# Side-chain edits in a minibinder for an ADF-H domain protein

The target is an ADF-H domain-containing protein from Agaricomycotina.

Target sequence: MSRTVDIPQDVLDALKQFRFKNSKGTTAISVKIIKNSLTMAVDEEFEGQSIEEIAEELPENAPRYVLLSHELKHKDGRISYPLLLINWAPTTSPIELMTLHASSLSYFQQVSETAKVLEARDGAEGLTTEAVDEKLLSH

Starting binder: QSAIESLADSFAKFIYEEGKNWSLEEYEKQIKALKRLFFLLLKGKYSKEEIEKVWKKYEEKYKKKFLEDYKKRNQ

Predicted complex (target, then binder):
């Protein structure tokens, strides 16, 4: 079955490199759809920033796929760096971009090899450390 | 279901799901914008007549659902 939006090799490579780097602390990489070429592209990489700081830098009116490696402290004191896909999809985004984004989410999730998705439809206020911790600690 | 039909179904369904709280005017605005995207994606691959026929089928399918929901909200 043909795919509407292509994920080019440079994006695939960037996602793989992101998944295998040994960074401490919270890091993220965002990916956007370019409407005119119907391809995905790396938009931004985040390092040394809190979840809240990352959220403030995401576009208020355009969707993004955000792959997050989050420093998570478990109740037993263990620290891990699980991956979480943030579906950044503000309701103020143009419908054309939202449609392409939604239709490609499953494909991006497969490629990024993420099990959990956090929905962020209400802008930066919906993307917080508490929301991320809760998602990663739940079933 | 053919590839073009699957795309139209997905696009029109997305508008229906996103538009649960929209006015009729907002629904018409958004479906028109999405129709333009649908044609842009498929021009050069299918005739204009084929694209229009497929779009109309799925637009009508989900517009019926939207109007039913809209009527219930505005009782």
């Amino acid at each position: 079955m043909s795919r509407t939006v292509d994920i080019p090799q440079d994006v695939l490579d960037a996602l793989k490199q992101f998944r295998f780097k040994n960074s401490k602390g919270t890091t993220a990489i965002s990916v956007k759809i370019i409407k005119n070429s119907l391809t995905m592209a790396v938009d931004e990489e985040f390092e040394g920033q809190s979840i809240e700081e990352i959220a403030e830098e995401l576009p208020e009116n355009a969707p993004r796929y955000v792959l997050l490696s989050h420093e998570l402290k478990h109740k037993d004191g263990r620290i891990s760096y699980p991956l979480l896909l943030i579906n950044w999809a503000p309701t103020t985004s143009p419908i054309e971009l939202m449609t392409l984004h939604a239709s490609s989410l499953s494909y991006f999730q497969q490629v990024s090899e993420t099990a959990k998705v956090l929905e962020a439809r209400d802008g930066a206020e919906g993307l917080t450390t508490e929301a991320v911790d809760e998602k990663l600690l739940s079933h | 279901q053919s590839a073009i039909e699957s795309l139209a179904d997905s696009f029109a369904k997305f508008i229906y799901e996103e538009g649960k709280n929209w006015s009729l005017e907002e629904y018409e605005k958004q479906i028109k914008a999405l129709k333009r995207l649908f044609f842009l994606l498929l021009k050069g691959k299918y005739s204009k007549e084929e694209i229009e026929k497929v779009w109309k089928k799925y637009e009508e399918k989900y517009k019926k659902k939207f109007l039913e929901d809209y009527k219930k909200r505005n009782q």

All structures and binding outcomes here are computed predictions, not measurements.

## Around target Ile95, Met1 and Arg121

The first mutant, Ala33Pro in binder helix 2, is predicted to leave the complex about as stable as before. Alanine only grazes target Ile95 and Glu96, while proline packs against both. Proline tends to strain a helix, which may cancel the benefit of closer contact. The starting design remains the baseline.

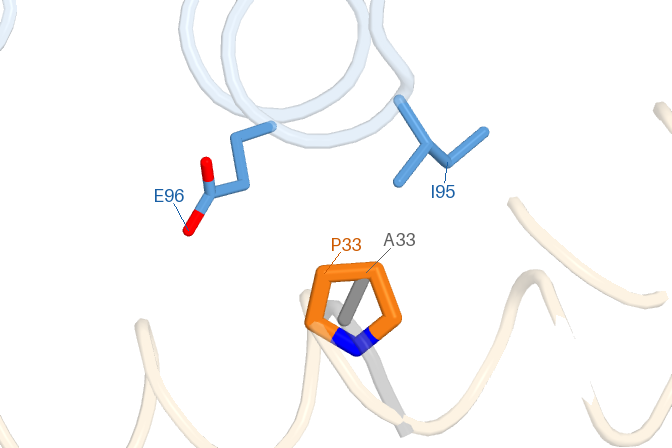
Ala33Pro beside target Ile95 and Glu96, with the old side chain gray, the new one orange and target residues blue. These views use one predicted model apiece and draw its polar contacts as dashes; only those that persist from model to model count as bonds in the text.

Trp22Leu, in a binder loop, is disfavored by the calculation. Tryptophan just brushes target Ile95, and the leucine mutant cannot be placed reliably on the target. So light a contact hardly explains the loss, though the large ring may support the binder's own fold.

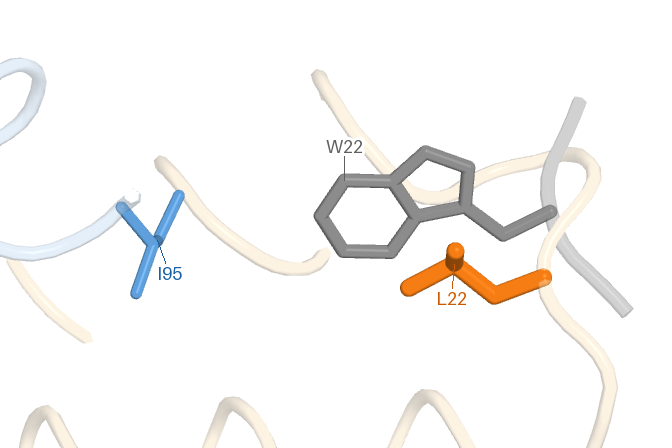
Trp22Leu near target Ile95.

Ser6Gln in helix 1 makes essentially no difference to the prediction and is not kept. Serine has no lasting contact with the target, and the longer glutamine only skims target Met1, apparently too little to matter.

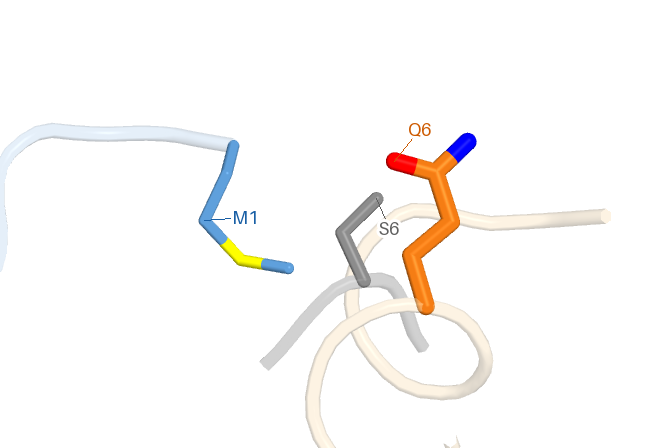
Ser6Gln near target Met1.

Glu18Tyr + Leu41Trp is predicted to destabilize the complex. In the baseline, Glu18 on helix 1 forms a salt bridge with target Arg121, and Leu41 on helix 2 rests against target Leu38. The mutant has no dependable binding geometry. Tyrosine removes a charge and tryptophan adds considerable bulk, so either could be responsible.

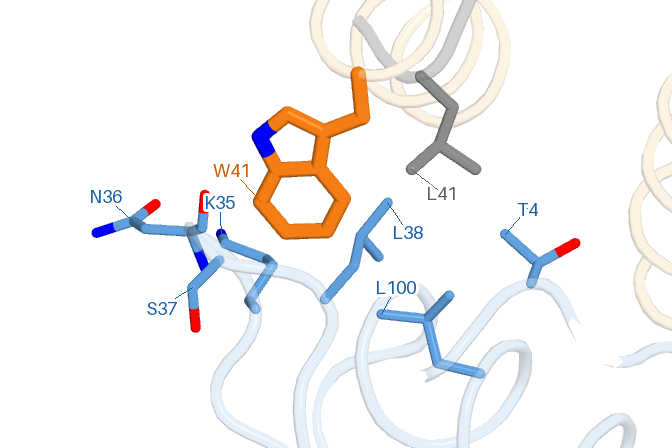
Leu41Trp with nearby target residues, including Thr4, Lys35, Leu38 and Leu100.

## The target helix around Thr99

The calculation disfavors Leu34Ile + Leu37Asp, both on helix 2. Leu34 originally lies against target Thr99, and Leu37 against target Glu96 and Leu100. The mutant's placement is uncertain, but aspartate would put a negative charge beside a glutamate and a hydrophobic side chain. That is a plausible cost, although isoleucine may contribute too.

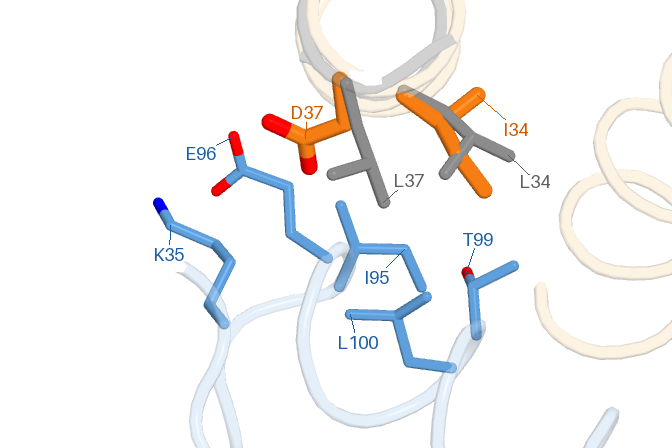
Leu34Ile + Leu37Asp laid onto the baseline pose, with target Lys35, Ile95, Glu96, Thr99 and Leu100.

Leu34Val is predicted to stabilize the complex greatly and becomes the baseline. Where leucine meets target Thr99, valine meets both Ile95 and Thr99, and binder Leu37 now reaches Thr99 as well. Since a smaller residue gains contacts, trimming this side chain probably lets helix 2 settle more snugly against the target.

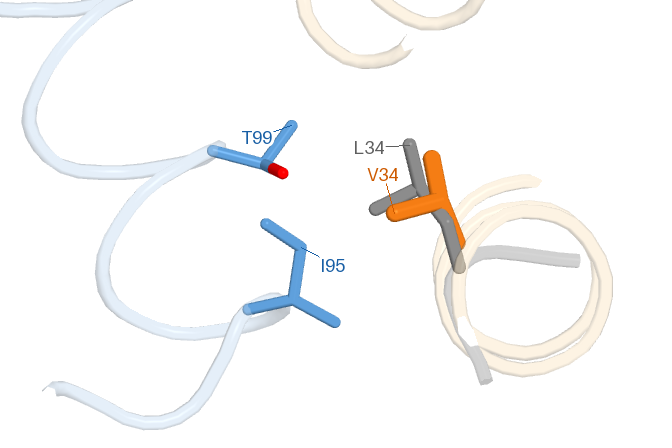
Leu34Val with target Ile95 and Thr99.

Ala3Leu + Phe14Leu, on helix 1, is strongly disfavored. Position 3 trades target Met1 for Ser2, while Leu14 keeps target Met98 and Thr99 but loses the ring's contact with Ala102. Binder Glu18 picks up target Ile95, and binder Val34 loses target Thr99. Thinner coverage of the target helix is a likely cause, but the two edits are not separated.

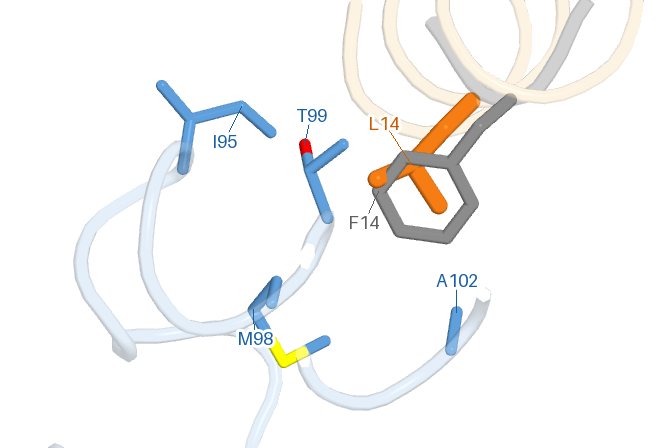
Phe14Leu with target Ile95, Met98, Thr99 and Ala102.

With Phe11Asn + Ala33Tyr, the prediction is a large destabilization. Phe11 on helix 1 normally sits against target Thr99, and Ala33 lies at the fringe of target Ile95 and Glu96. No trustworthy arrangement emerges for the mutant, so removing one ring and crowding in another both remain possible explanations.

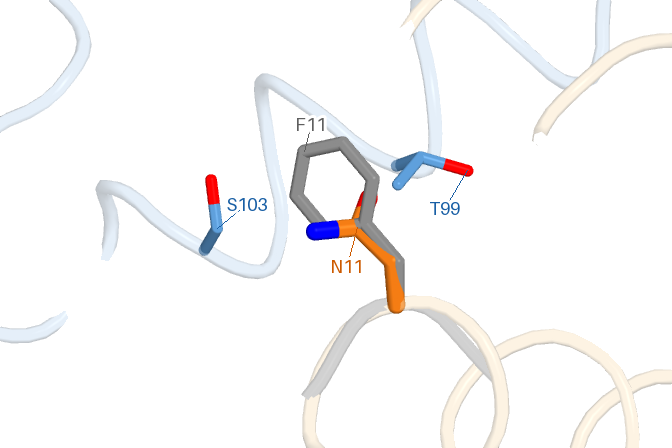
Phe11Asn laid onto the baseline pose, near target Thr99 and Ser103.

## Along binder helix 1

Ser6Gln + Ser10Glu is favored by the calculation, and both edits enter the baseline. Neither serine holds a steady target contact, nor does Gln6, but Glu10 extends to target Ser103. Elsewhere, binder Leu7 gains target Thr4 and binder Leu41 gains target Leu100. Ser6Gln was neutral alone, which points toward Glu10, although that comparison used an earlier baseline.

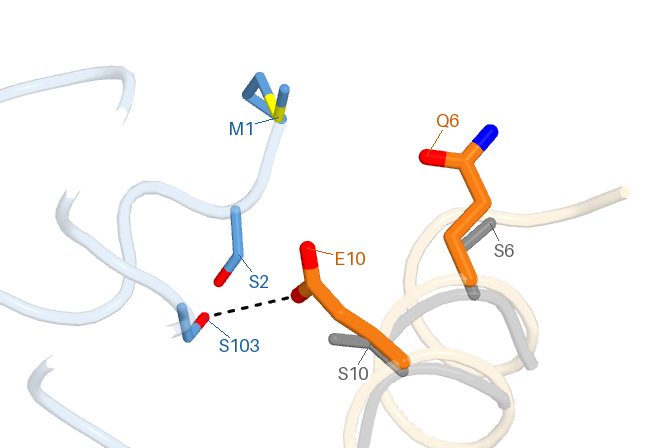
Ser6Gln + Ser10Glu with target Met1, Ser2 and Ser103.

Phe11Gln is predicted to destabilize the complex. Both side chains touch target Thr99, so the contacts alone do not explain the result. A flat, nonpolar ring may cover the threonine's methyl group better than a flexible amide can.

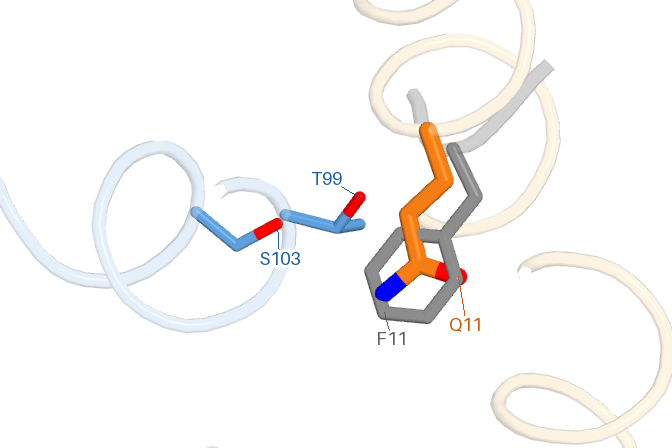
Phe11Gln near target Thr99 and Ser103.

The calculation strongly disfavors Glu18Arg. The salt bridge to target Arg121 disappears, and Arg18 instead hydrogen-bonds to the backbone of target Thr91 and lies against Thr91, Ile95 and Met98. These new contacts apparently cannot compensate for replacing an attractive charge pair with two positive charges.

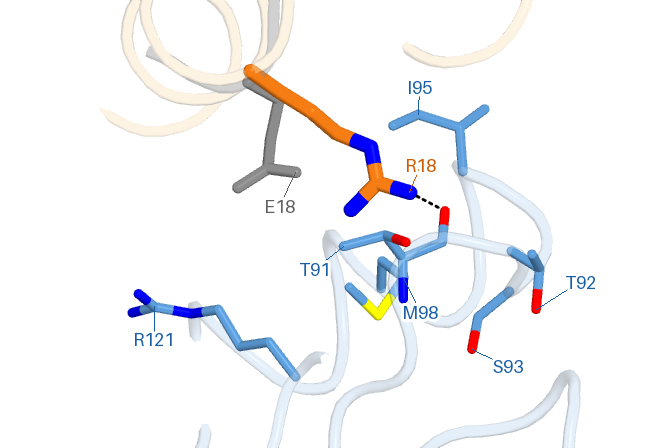
Glu18Arg with target residues including Thr91, Ile95, Met98 and Arg121.

## Both binder helices, from target Ile95 to Leu38

Trp22Met + Val34Ile is predicted to destabilize the complex substantially. Met22 loses the faint contact with target Ile95, while Ile34 keeps target Ile95 and Thr99 and adds Glu96. Isoleucine is as large as the original leucine and may undo valine's close fit. However, replacing Trp22 was also unfavorable on its own, so the blame may be shared.

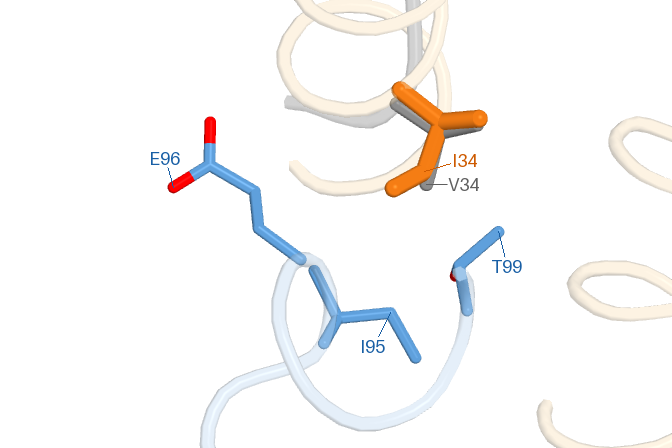
Val34Ile with target Ile95, Glu96 and Thr99.

Leu41Phe comes out heavily disfavored. Phenylalanine touches the same target residues as leucine (Thr4, Leu38 and Leu100), and binder Trp22 even gains packing against target Ile95. No lost contact accounts for this outcome; the rigid ring may simply be too bulky for the site.

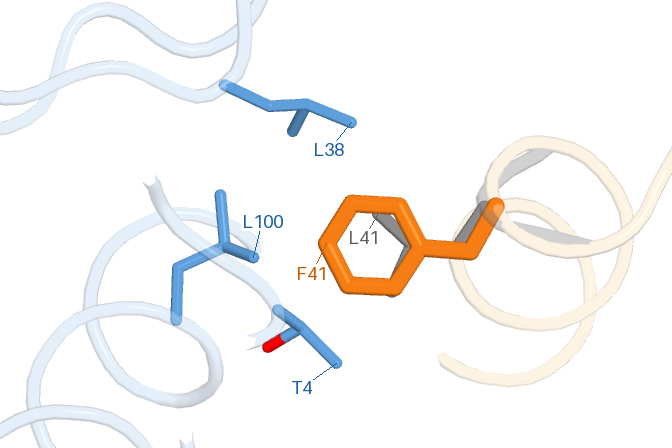
Leu41Phe with target Thr4, Leu38 and Leu100.

For Glu10Thr + Phe14Asn, a large destabilization is predicted. Thr10 still touches target Ser103. Asn14 contacts and hydrogen-bonds to target Thr99 but gives up Met98 and Ala102. On helix 2, Leu37 loses target Thr99 and Leu41 loses target Leu100. A hydrogen bond seems a poor exchange for broad nonpolar packing, though the effect of Thr10 is not isolated.

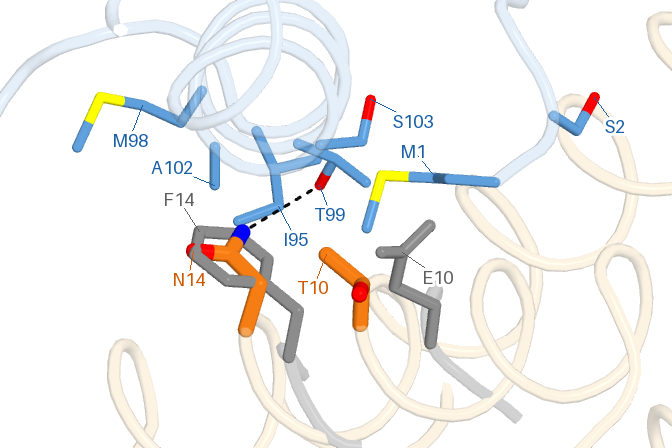
Glu10Thr + Phe14Asn with target residues including Met98, Thr99, Ala102 and Ser103.

Ala12Val + Leu41Ile is predicted to stabilize the complex, and the pair is carried forward. Position 12 on helix 1 makes no sustained target contact before or after. Ile41 retains target Thr4 and Leu38 but drops Leu100, and binder Leu7 loses target Thr4. These losses do not explain a gain. Isoleucine's shape may suit the site, or Val12 may improve packing within the binder.

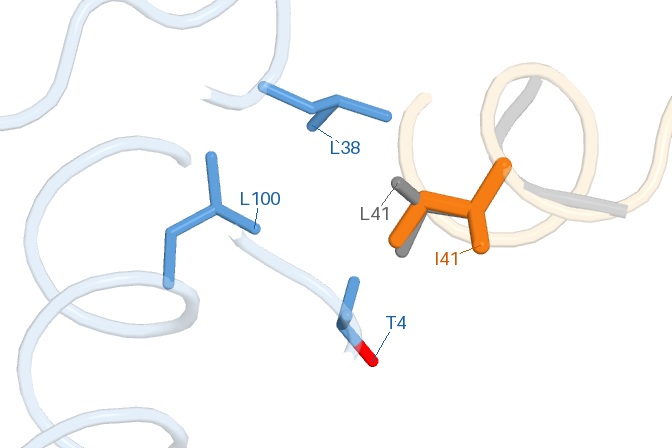
Leu41Ile with target Thr4, Leu38 and Leu100.

Phe11Ser + Leu37Phe is strongly disfavored by the calculation. Ser11 scarcely reaches target Thr99, while Phe37 keeps target Glu96 and Leu100 but exchanges Thr99 for Lys35. The binder shifts: its Leu7 gains target Thr4 and its Phe14 gains target Ile95, while its Ile41 and Gln30 lose those respective partners. The baseline's hydrogen bond from Glu10 to target Ser103 also breaks. Both edits withdraw packing from target Thr99, which may unseat the interface.

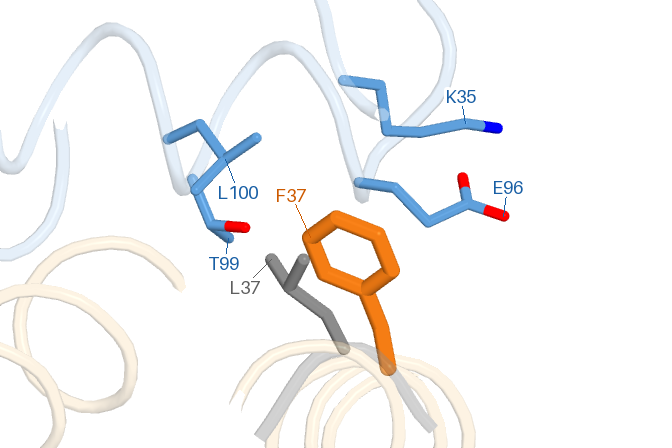
Leu37Phe with target Lys35, Glu96, Thr99 and Leu100.

Phe11His + Ile41Leu is predicted to destabilize the complex sharply. His11 still meets target Thr99. The restored Leu41 regains target Leu100 and binder Leu7 regains target Thr4, but Glu10 loses its hydrogen bond to target Ser103. A more polar ring at position 11 could be costly, as glutamine was, and the reversion at 41 may add to that.

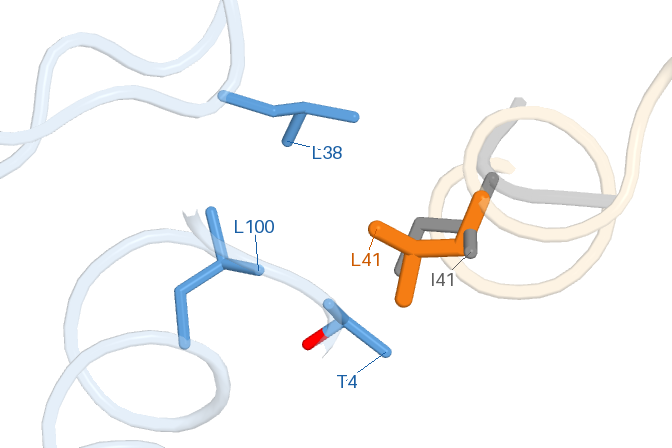
Ile41Leu with target Thr4, Leu38 and Leu100.

The calculation heavily disfavors Ala33Glu + Val34Ala. It finds no convincing placement for the mutant, so the new contacts are unknown. Alanine may be too short to replace valine against target Ile95 and Thr99, and Glu33 could be repelled by target Glu96, which Ala33 lightly touches.

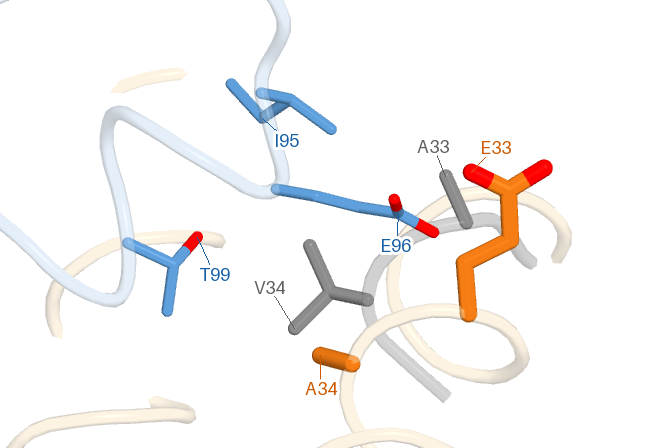
Ala33Glu + Val34Ala with target Ile95, Glu96 and Thr99.

## The interface as a whole

The best design carries Ser6Gln + Ser10Glu + Ala12Val + Leu34Val + Leu41Ile. It is predicted to form a far more stable complex than the starting binder, with a confidently modelled interface.

Final binder: QSAIEQLADEFVKFIYEEGKNWSLEEYEKQIKAVKRLFFLILKGKYSKEEIEKVWKKYEEKYKKKFLEDYKKRNQ

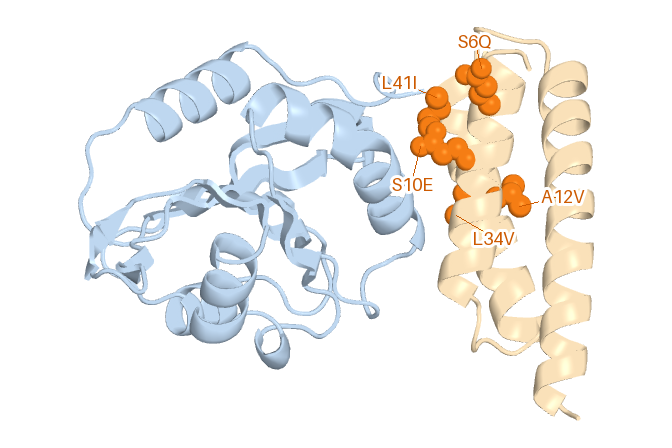
The final complex, with the target pale blue, the binder pale orange and side chains that differ from the start as orange spheres.

The predictions favor closely fitted nonpolar packing along the target helix from Ile95 to Ala102. On binder helix 1, that means phenylalanine at 11 over target Thr99, and probably at 14 across target Met98, Thr99 and Ala102. Glutamates flank these rings, with Glu10 hydrogen-bonding to target Ser103 and Glu18 pairing with target Arg121. Binder Ile15 and Gln30 also contact target Ile95, but neither is varied.

On helix 2, the calculation prefers aliphatic side chains of moderate size. Valine at 34, against target Ile95 and Thr99, has the clearest support. Leucine at 37, over target Glu96, Thr99 and Leu100, and isoleucine at 41, against target Thr4 and Leu38, are supported only by paired edits.

Single edits argue against a positive charge at 18, an aromatic ring at 41, a polar amide at 11 and leucine in place of Trp22. More tentatively, the predictions discourage acidic residues near target Glu96, and side chains either larger or smaller than valine at 34.